Researcher: How does a small protein grip a surface where greasy side chains lie among lysines and aspartates? That is the problem posed by this site on tetraacyldisaccharide 4'-kinase from a hydrothermal vent metagenome.

The target sequence, possibly one domain of the enzyme, is: MINNGALYAGEIPSGLVPKAFINVVTNEQKPLDFFANQTCHAIAGIGHPQRFFDSLVELGVNAQNHAFADHHLFTQKDLEFEGNYPIIMTAKDCVKCKDFATQQMWYLQVDADLSDDFLTKLTNKL

The starting design, a 65-residue minibinder, is: QSELDALLRLIRRLKRPSIRLPFRDGSYIEIKRDGSFYYYDPEYRKYPASRSVLKIFLLDFLADQ

This is the structural model for those sequences.
């Protein structure tokens, strides 16, 4: 297998490339350095939340981090933090929060390189 | 766009209205023939999803969890 920037099988893919911060309510787009030197909250309810938090540190984001279990069932109360600071989340977790989204909420938009044989792999797992 | 097109061709080749990509915890994503897709959590709550997260869900499904 040739891996063009992503790890395969048994690991979370490492080929995710940050593109922008997107406001969950307004769809406003901000550049990757927008939250540098801002007080923020960060949440993740994915299998490896520390990887997401480390990615934000690499972008200069100084956030208070809140990890949740993988596939966590988010509620509005889970996201009630002190102040009116931005709340930054994974794009995947954002899907689960849209019904109670506020303008404080942003997700990190990423892109990924799927391997050339992704359809074969997908079909084999169906 | 090209990932969705490839998935739509697969769904049509399988002669299905949709495909479901299950995760270990009982959640899954459903990709419909019309190009829409949804996440269902382990309690079957339905969340519409956008193209911006499609690659992430595909990668998550393909990984051994």
């Amino acid at each position: 297998m040739i891996n063009n920037g992503a790890l395969y099988a048994g690991e979370i893919p490492s080929g995710l490339v940050p593109k922008a911060f997107i406001n969950v309510v307004t769809n406003e787009q901000k550049p990757l350095d927008f939250f540098a030197n801002q007080t923020c909250h960060a949440i993740a309810g994915i299998g490896h939340p520390q990887r997401f938090f480390d990615s934000l540190v690499e972008l200069g984001v100084n956030a208070q981090n809140h990890a949740f279990a993988d596939h966590h069932l988010f509620t509005q109360k889970d996201l009630e933090f002190e102040g009116n600071y931005p709340i930054i989340m994974t794009a995947k977790d954002c899907v689960k929060c849209k019904d109670f989204a506020t303008q404080q909420m942003w997700y990190l938009q990423v892109d990924a390189d799927l391997s050339d044989d992704f359809l074969t792999k997908l079909t084999n797992k169906l | 766009q090209s990932e969705l097109d490839a998935l739509l061709r697969l769904i049509r080749r399988l002669k299905r209205p949709s495909i479901r990509l299950p995760f270990r915890d009982g959640s899954y994503i459903e990709i419909k023939r019309d190009g829409s897709f949804y996440y269902y959590d382990p309690e079957y709550r339905k969340y519409p999803a956008s193209r911006s997260v499609l690659k992430i869900f595909l990668l998550d499904f393909l990984a051994d969890q």

Modeller: All structures and binding effects here are computed, not measured. The binder's second helix lies along target Lys92, Val95 and the stretch from Val110 to Lys125, flanked by its first helix and fourth strand. Replacements are always in the binder.

Researcher: What's the likely effect of isoleucine in place of Leu21 and leucine in place of Phe61? Both originals touch target Leu122, and Phe61 also meets Lys125.

Modeller: Likely a loss in binding. No reliable pose emerges. Leucine may cover this patch less well than a ring, though either replacement could be responsible.

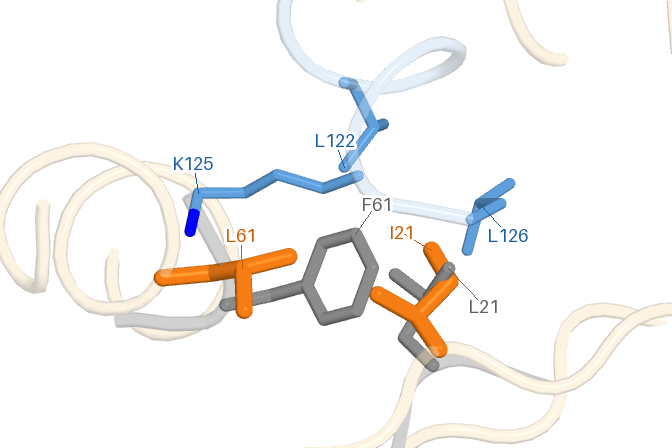
Ile21 and Leu61 near target Leu122, Lys125 and Leu126, with old side chains gray, new ones orange and target residues blue. Dashes in these pictures mark polar contacts in a single prediction; the discussion ignores those that don't recur across predictions.

Researcher: Can Ile21 out-bind the start alongside tryptophan in place of Phe61 and lysine in place of Arg45, which touches target Leu73?

Modeller: No, it is predicted to tie. Ile21 still meets target Leu122, Lys45 pairs with Asp99, and Trp61 spans Phe118, Lys121, Leu122 and Lys125. Isoleucine seems tolerable, which casts suspicion on the earlier Leu61.

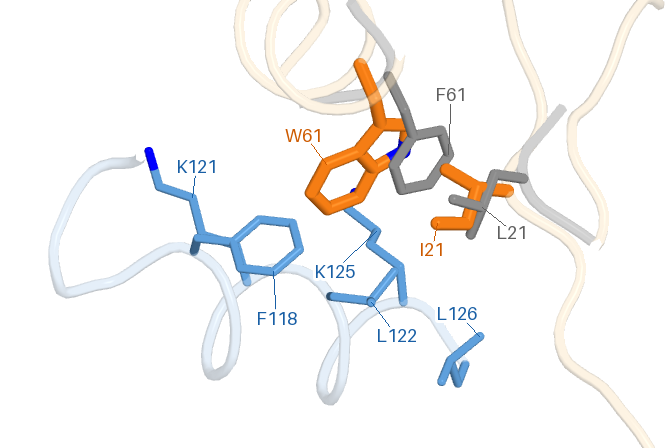
Trp61 and Ile21 with target Phe118, Lys121, Leu122, Lys125 and Leu126.

Researcher: Up, down or flat with Trp61 plus serine in place of Glu3, which lies against target Leu114 and Phe118?

Modeller: Flat, by prediction. Ser3 trades the Phe118 contact for a hydrogen bond to the target backbone at Leu114, perhaps an even exchange. Trp61 touches what phenylalanine did.

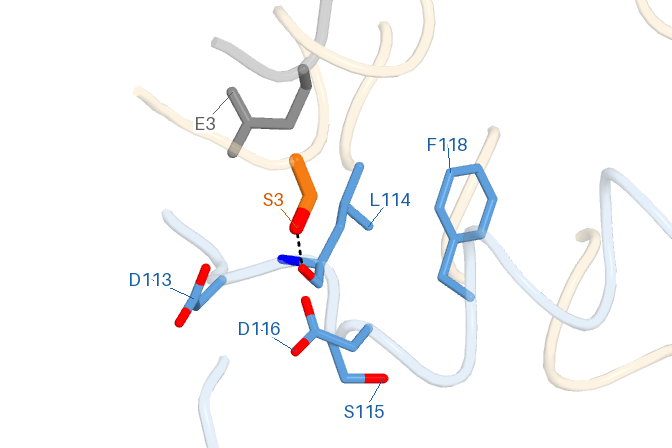
Ser3 beside target residues Asp113 to Asp116 and Phe118.

Researcher: Would the binder hold less well with Lys45, asparagine in place of Lys55 and valine in place of Phe61? Lys55 forms a salt bridge with target Asp111 and a hydrogen bond to the backbone of Ala112.

Modeller: Yes, less well, the prediction says, and the pose is uncertain. Asparagine lacks lysine's charge and reach, and valine lacks the ring's breadth. Either could matter.

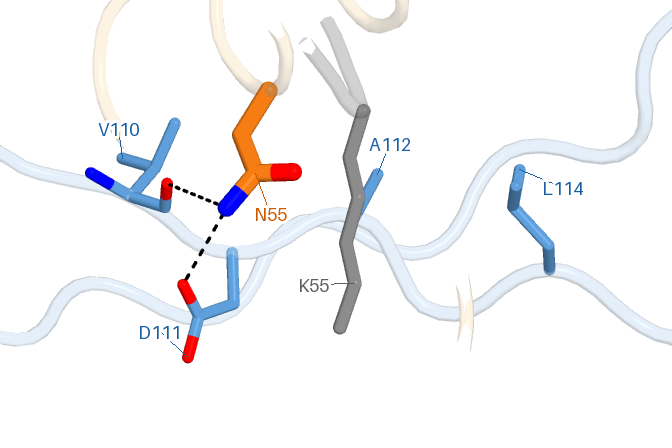
Asn55 near target Val110, Asp111, Ala112 and Leu114.

Researcher: What should tyrosine in place of Leu59 and aspartate in place of Leu62 do? Leu59 touches target Ala112 and Leu114, and Leu62 touches Lys121 and Leu122.

Modeller: Likely a gain in binding, making this the current lead. Tyr59 reaches target Gly15 and Leu16 while keeping Ala112. Asp62 hydrogen-bonds to Ser115 and forms a salt bridge with Lys121, despite the like charge of nearby Asp117. Wider coverage and polar pairing may both contribute.

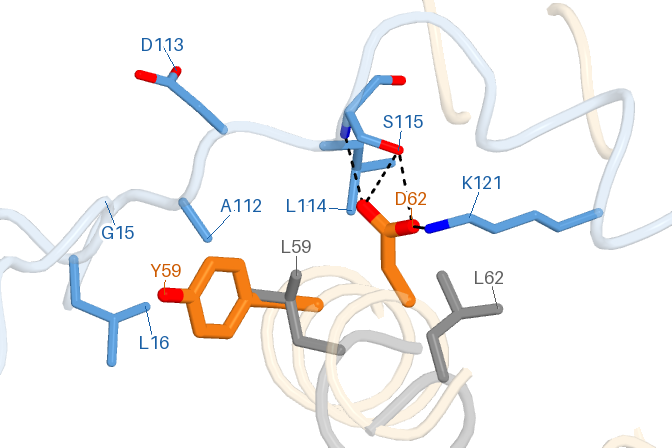
Tyr59 and Asp62 with target Gly15, Leu16, Ala112 to Ser115, and Lys121.

Researcher: Can tryptophan in place of Leu7, which touches target Leu122, and arginine in place of Lys55, Asp111's partner, beat the current lead?

Modeller: No, predicted binding falls far short. Trp7 adds target Leu119 and Thr123, and Arg55 keeps the salt bridge, but binder Asp62 loses its hydrogen bonds to target Ser115. The extra bulk may shift the helix.

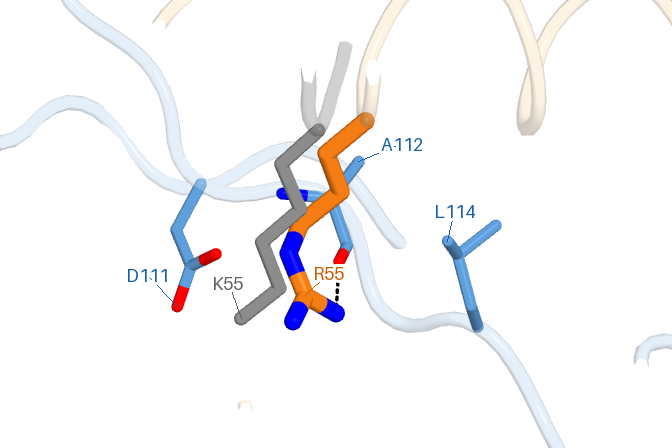
Arg55 with target Asp111, Ala112 and Leu114.

Researcher: Which way does binding go with leucine in place of both Ile19 and Arg45, valine in place of Tyr47 and glutamine in place of Leu58? On the target, Ile19 touches Leu126, Arg45 Leu73, Tyr47 Val95 and Lys96, and Leu58 Leu114 and Phe118.

Modeller: Sharply down in the prediction, with no trustworthy pose. Removing a ring and putting an amide against greasy residues are both plausible causes.

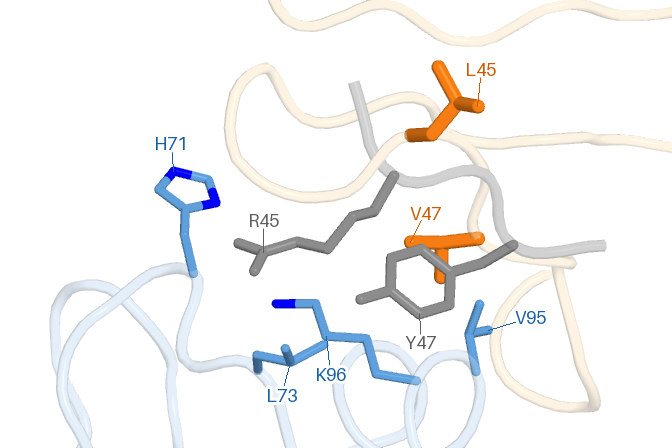
Val47 and Leu45, overlaid on the earlier pose, near target His71, Leu73, Val95 and Lys96.

Researcher: Would leucine in place of Phe57, threonine in place of Asp60 and phenylalanine in place of Asp62 weaken binding? Phe57 lies on target Lys92 and Val95, Asp60 pairs with Lys92, and Asp62 engages Ser115 and Lys121.

Modeller: Yes, greatly, as modelled, and the binder has no dependable placement. Both target lysines lose their acidic partners, a likely cost, although the missing ring at 57 may count too.

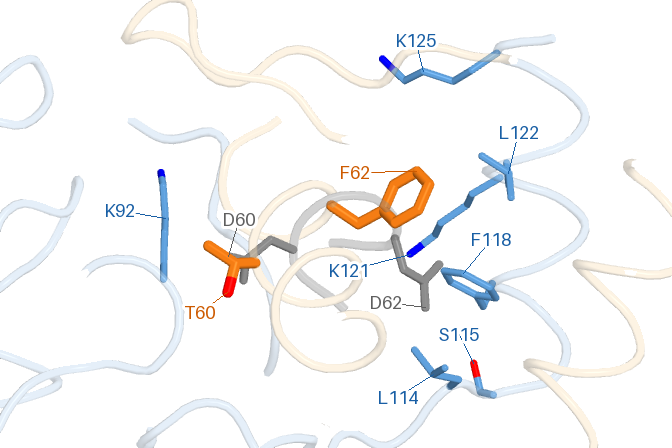
Phe62 and Thr60 near target Lys92, Ser115, Phe118 and Lys121.

Researcher: What's expected from valine in place of Leu7, alanine in place of Ser18, serine in place of Pro42 and tryptophan in place of Phe61? Leu7 touches target Leu122, Pro42 His71, and Phe61 now Phe118 and Lys125. Ser18 has no lasting contact.

Modeller: Likely a gain, and all four carry forward into the current lead. Val7 meets target Phe118 and Leu122, and Trp61 adds Lys121 and Leu122. Ala18 and Ser42 make no stable contact. A small residue at 7 may complement the large ring, but tryptophan's earlier variants only tie, so it cannot take sole credit.

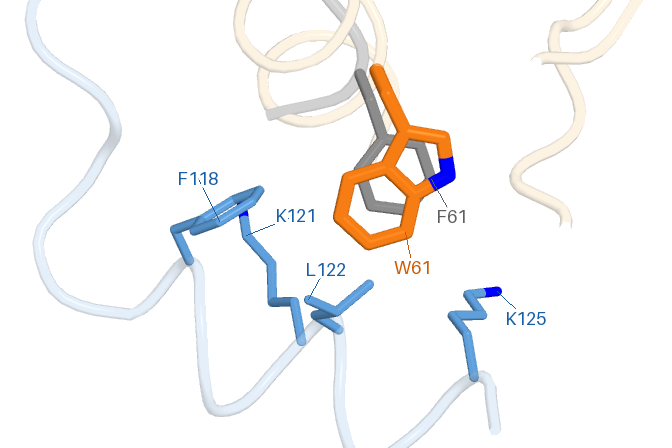
Trp61 with target Phe118, Lys121, Leu122 and Lys125.

Researcher: Can arginine in place of Glu43 and alanine in place of Ser52 out-bind that? Glu43 has no regular partner, and Ser52 hydrogen-bonds to target Tyr107.

Modeller: No, the modelled result is a tie. Arg43 finds no partner either, and Ala52 only grazes Tyr107, suggesting that the hydrogen bond is dispensable.

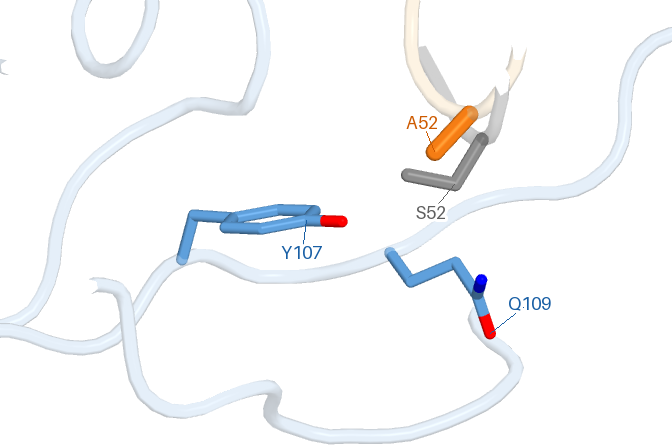
Ala52 near target Tyr107 and Gln109.

Researcher: Up, down or flat for Arg43 with serine in place of Pro48, which just brushes target Val95 and Lys98?

Modeller: Predicted flat. Arg43 now touches target Leu73, and Ser48 stays as marginal as proline. Both positions seem peripheral.

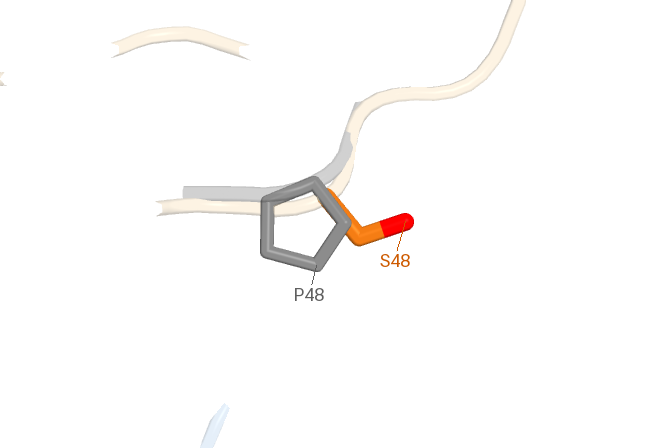
Ser48, with no target residue close enough to draw.

Researcher: Would binding suffer with glutamate in place of Ile19, aspartate in place of Ser50, glutamine in place of Leu58 and phenylalanine in place of Tyr59? Ile19 touches target Leu126, Ser50 skims Lys98, and Leu58 meets Leu114 and Phe118. Tyr59 lies on Leu16, Ala112 and Asp113 and hydrogen-bonds to Ser14's backbone.

Modeller: Yes, a large loss is predicted, without a credible pose. Two greasy contacts turn polar and tyrosine's hydroxyl disappears. Gln58 appears in a second steep decline, but never alone.

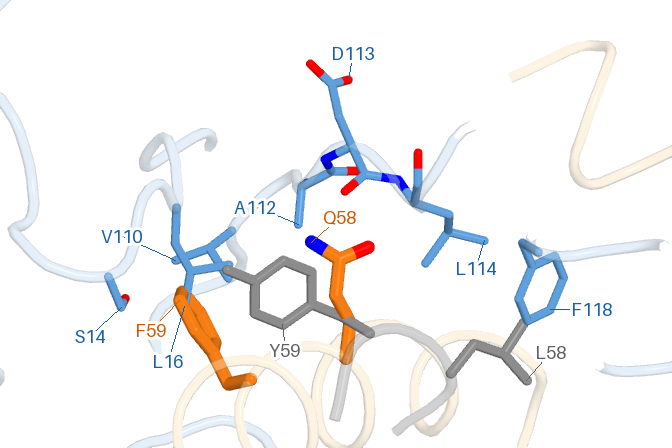
Phe59 and Gln58, overlaid on the earlier pose, near target Ser14, Leu16, Ala112, Leu114 and Phe118.

Researcher: What's the likely effect of arginine in place of Ala6, which touches target Leu119, and glutamate in place of Asp64, which has no steady partner?

Modeller: Likely no real change. Neither new residue holds a contact, so the touch on Leu119 seems to matter little.

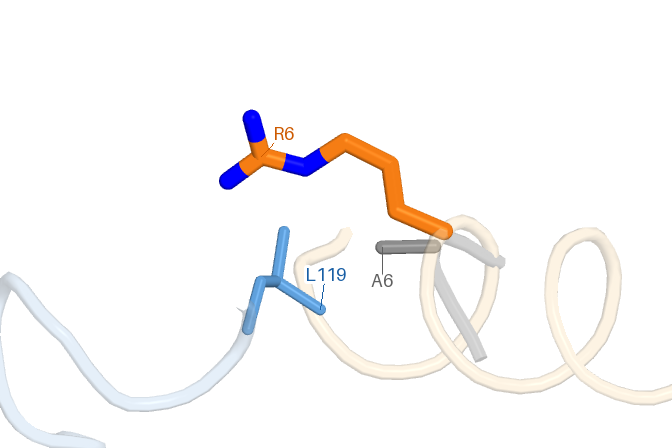
Arg6 near target Leu119.

Researcher: Can isoleucine in place of Leu4, tyrosine in place of Glu30 and alanine in place of Ser52 beat the current lead? Only Ser52 has a consistent contact, with target Tyr107.

Modeller: Yes, the variant is predicted to bind better and becomes the current lead. Ile4 and Tyr30 do not engage the target, and Ala52 is marginal. Binder Tyr59 gains target Leu114 while other contacts vanish, so the contacts don't explain the result.

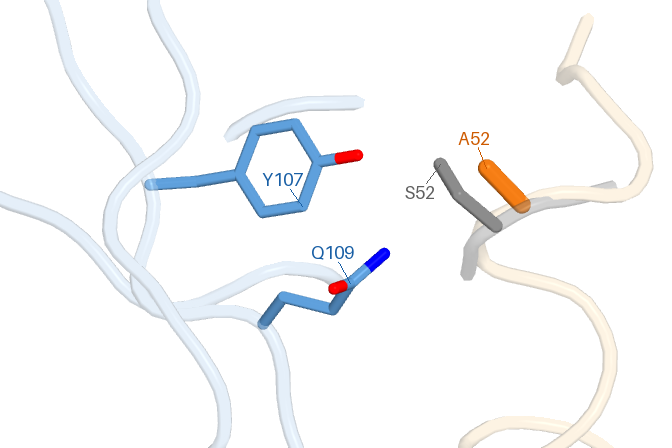
Ala52 beside target Tyr107 and Gln109.

Researcher: Where does binding head with lysine in place of Arg45, on target Leu73, and tyrosine in place of Phe57, on Lys92 and Val95?

Modeller: Far down, by computation. Lys45 loses contact, and Tyr57 keeps target Lys92 but loses Val95, as does binder Ala49. Since Lys45 appears in an earlier tie, I suspect the added hydroxyl suits this greasy spot poorly.

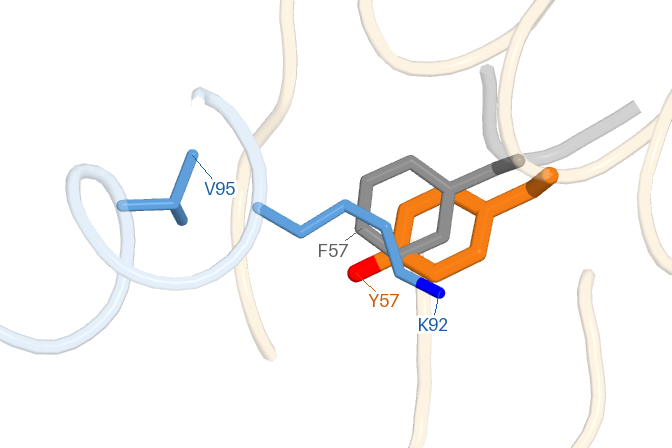
Tyr57 with target Lys92 and Val95.

Researcher: Would methionine in place of Glu3 and alanine in place of Ile56 bind less well? Glu3 touches target Leu114 and Phe118, and Ile56 sits among Leu16, Lys92 and Val110.

Modeller: Yes, weaker binding is predicted. Met3 adds target Leu119, but Ala56 hardly reaches Ala91 and Val110, and binder Lys55 loses its bond to the target backbone. Alanine probably leaves a hollow unfilled.

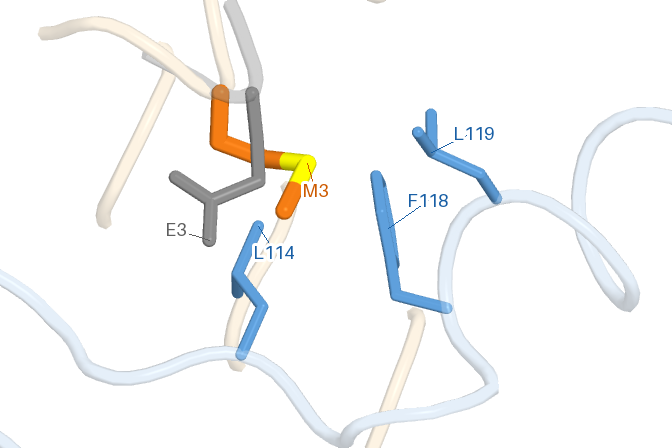
Met3 with target Leu114, Phe118 and Leu119.

Researcher: What's expected from arginine in place of Tyr39, leucine in place of Tyr47, serine in place of Ala52 and glutamine in place of Lys55? Tyr39 grazes target His71 and Lys96, and Ala52 grazes Tyr107 and Gln109. Tyr47 covers Val95 and Lys96, while Lys55 engages Asp111, Ala112 and Leu114.

Modeller: Likely a large loss. Arg39, Leu47 and Ser52 hold no contacts. Gln55 keeps the bond to target Ala112 but cannot form the salt bridge. Losing that charge and the ring at 47 may both hurt.

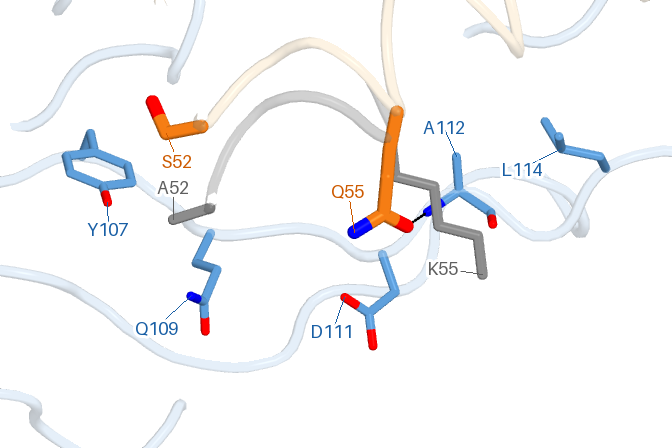
Gln55 and Ser52 with target Tyr107, Gln109, Asp111, Ala112 and Leu114.

Researcher: Which design comes out best overall?

Modeller: The one carrying Ile4, Val7, Ala18, Tyr30, Ser42, Ala52, Tyr59, Trp61 and Asp62. It has a confidently modelled interface and is predicted to bind far better than the start.

Its sequence is: QSEIDAVLRLIRRLKRPAIRLPFRDGSYIYIKRDGSFYYYDSEYRKYPASRAVLKIFLYDWDADQ

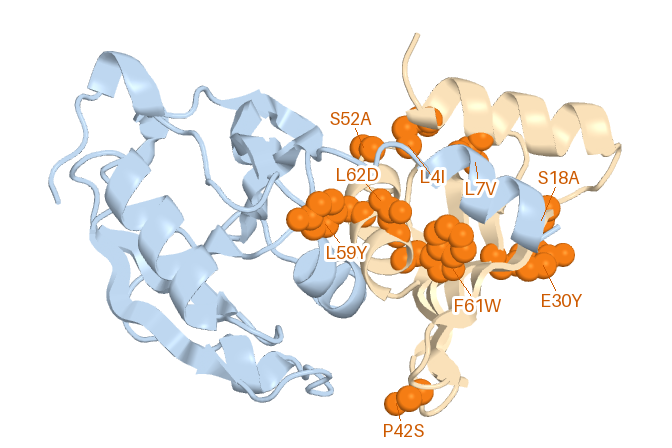
The final complex, with the target pale blue, the binder pale orange and side chains that differ from the start as orange spheres.

Researcher: So what does this target want from a binder?

Modeller: The predictions favor a second helix that combines greasy contacts with matched charges, though grouped replacements make each position's role an inference. Binder Ile56 fills the space by target Leu16 and Val110, Phe57 covers Val95, and Leu58 and an aromatic at 61 meet Phe118. Tyr59 offers a ring to target Leu16 and a hydrogen bond to Ser14. Binder Lys55 pairs with target Asp111, Asp60 with Lys92, and Asp62 with Lys121 and Ser115. On the flanks, binder Tyr47 covers target Val95 and Lys96, and a compact Val7 meets Leu122.

Binder positions 6, 43, 48 and 64 look tolerant. The predictions argue against shrinking 56, adding polarity at 57 or 58, swapping the rings at 47 or 61 for aliphatic side chains, enlarging 7 and 55 together, or removing the charges at 55, 60 and 62.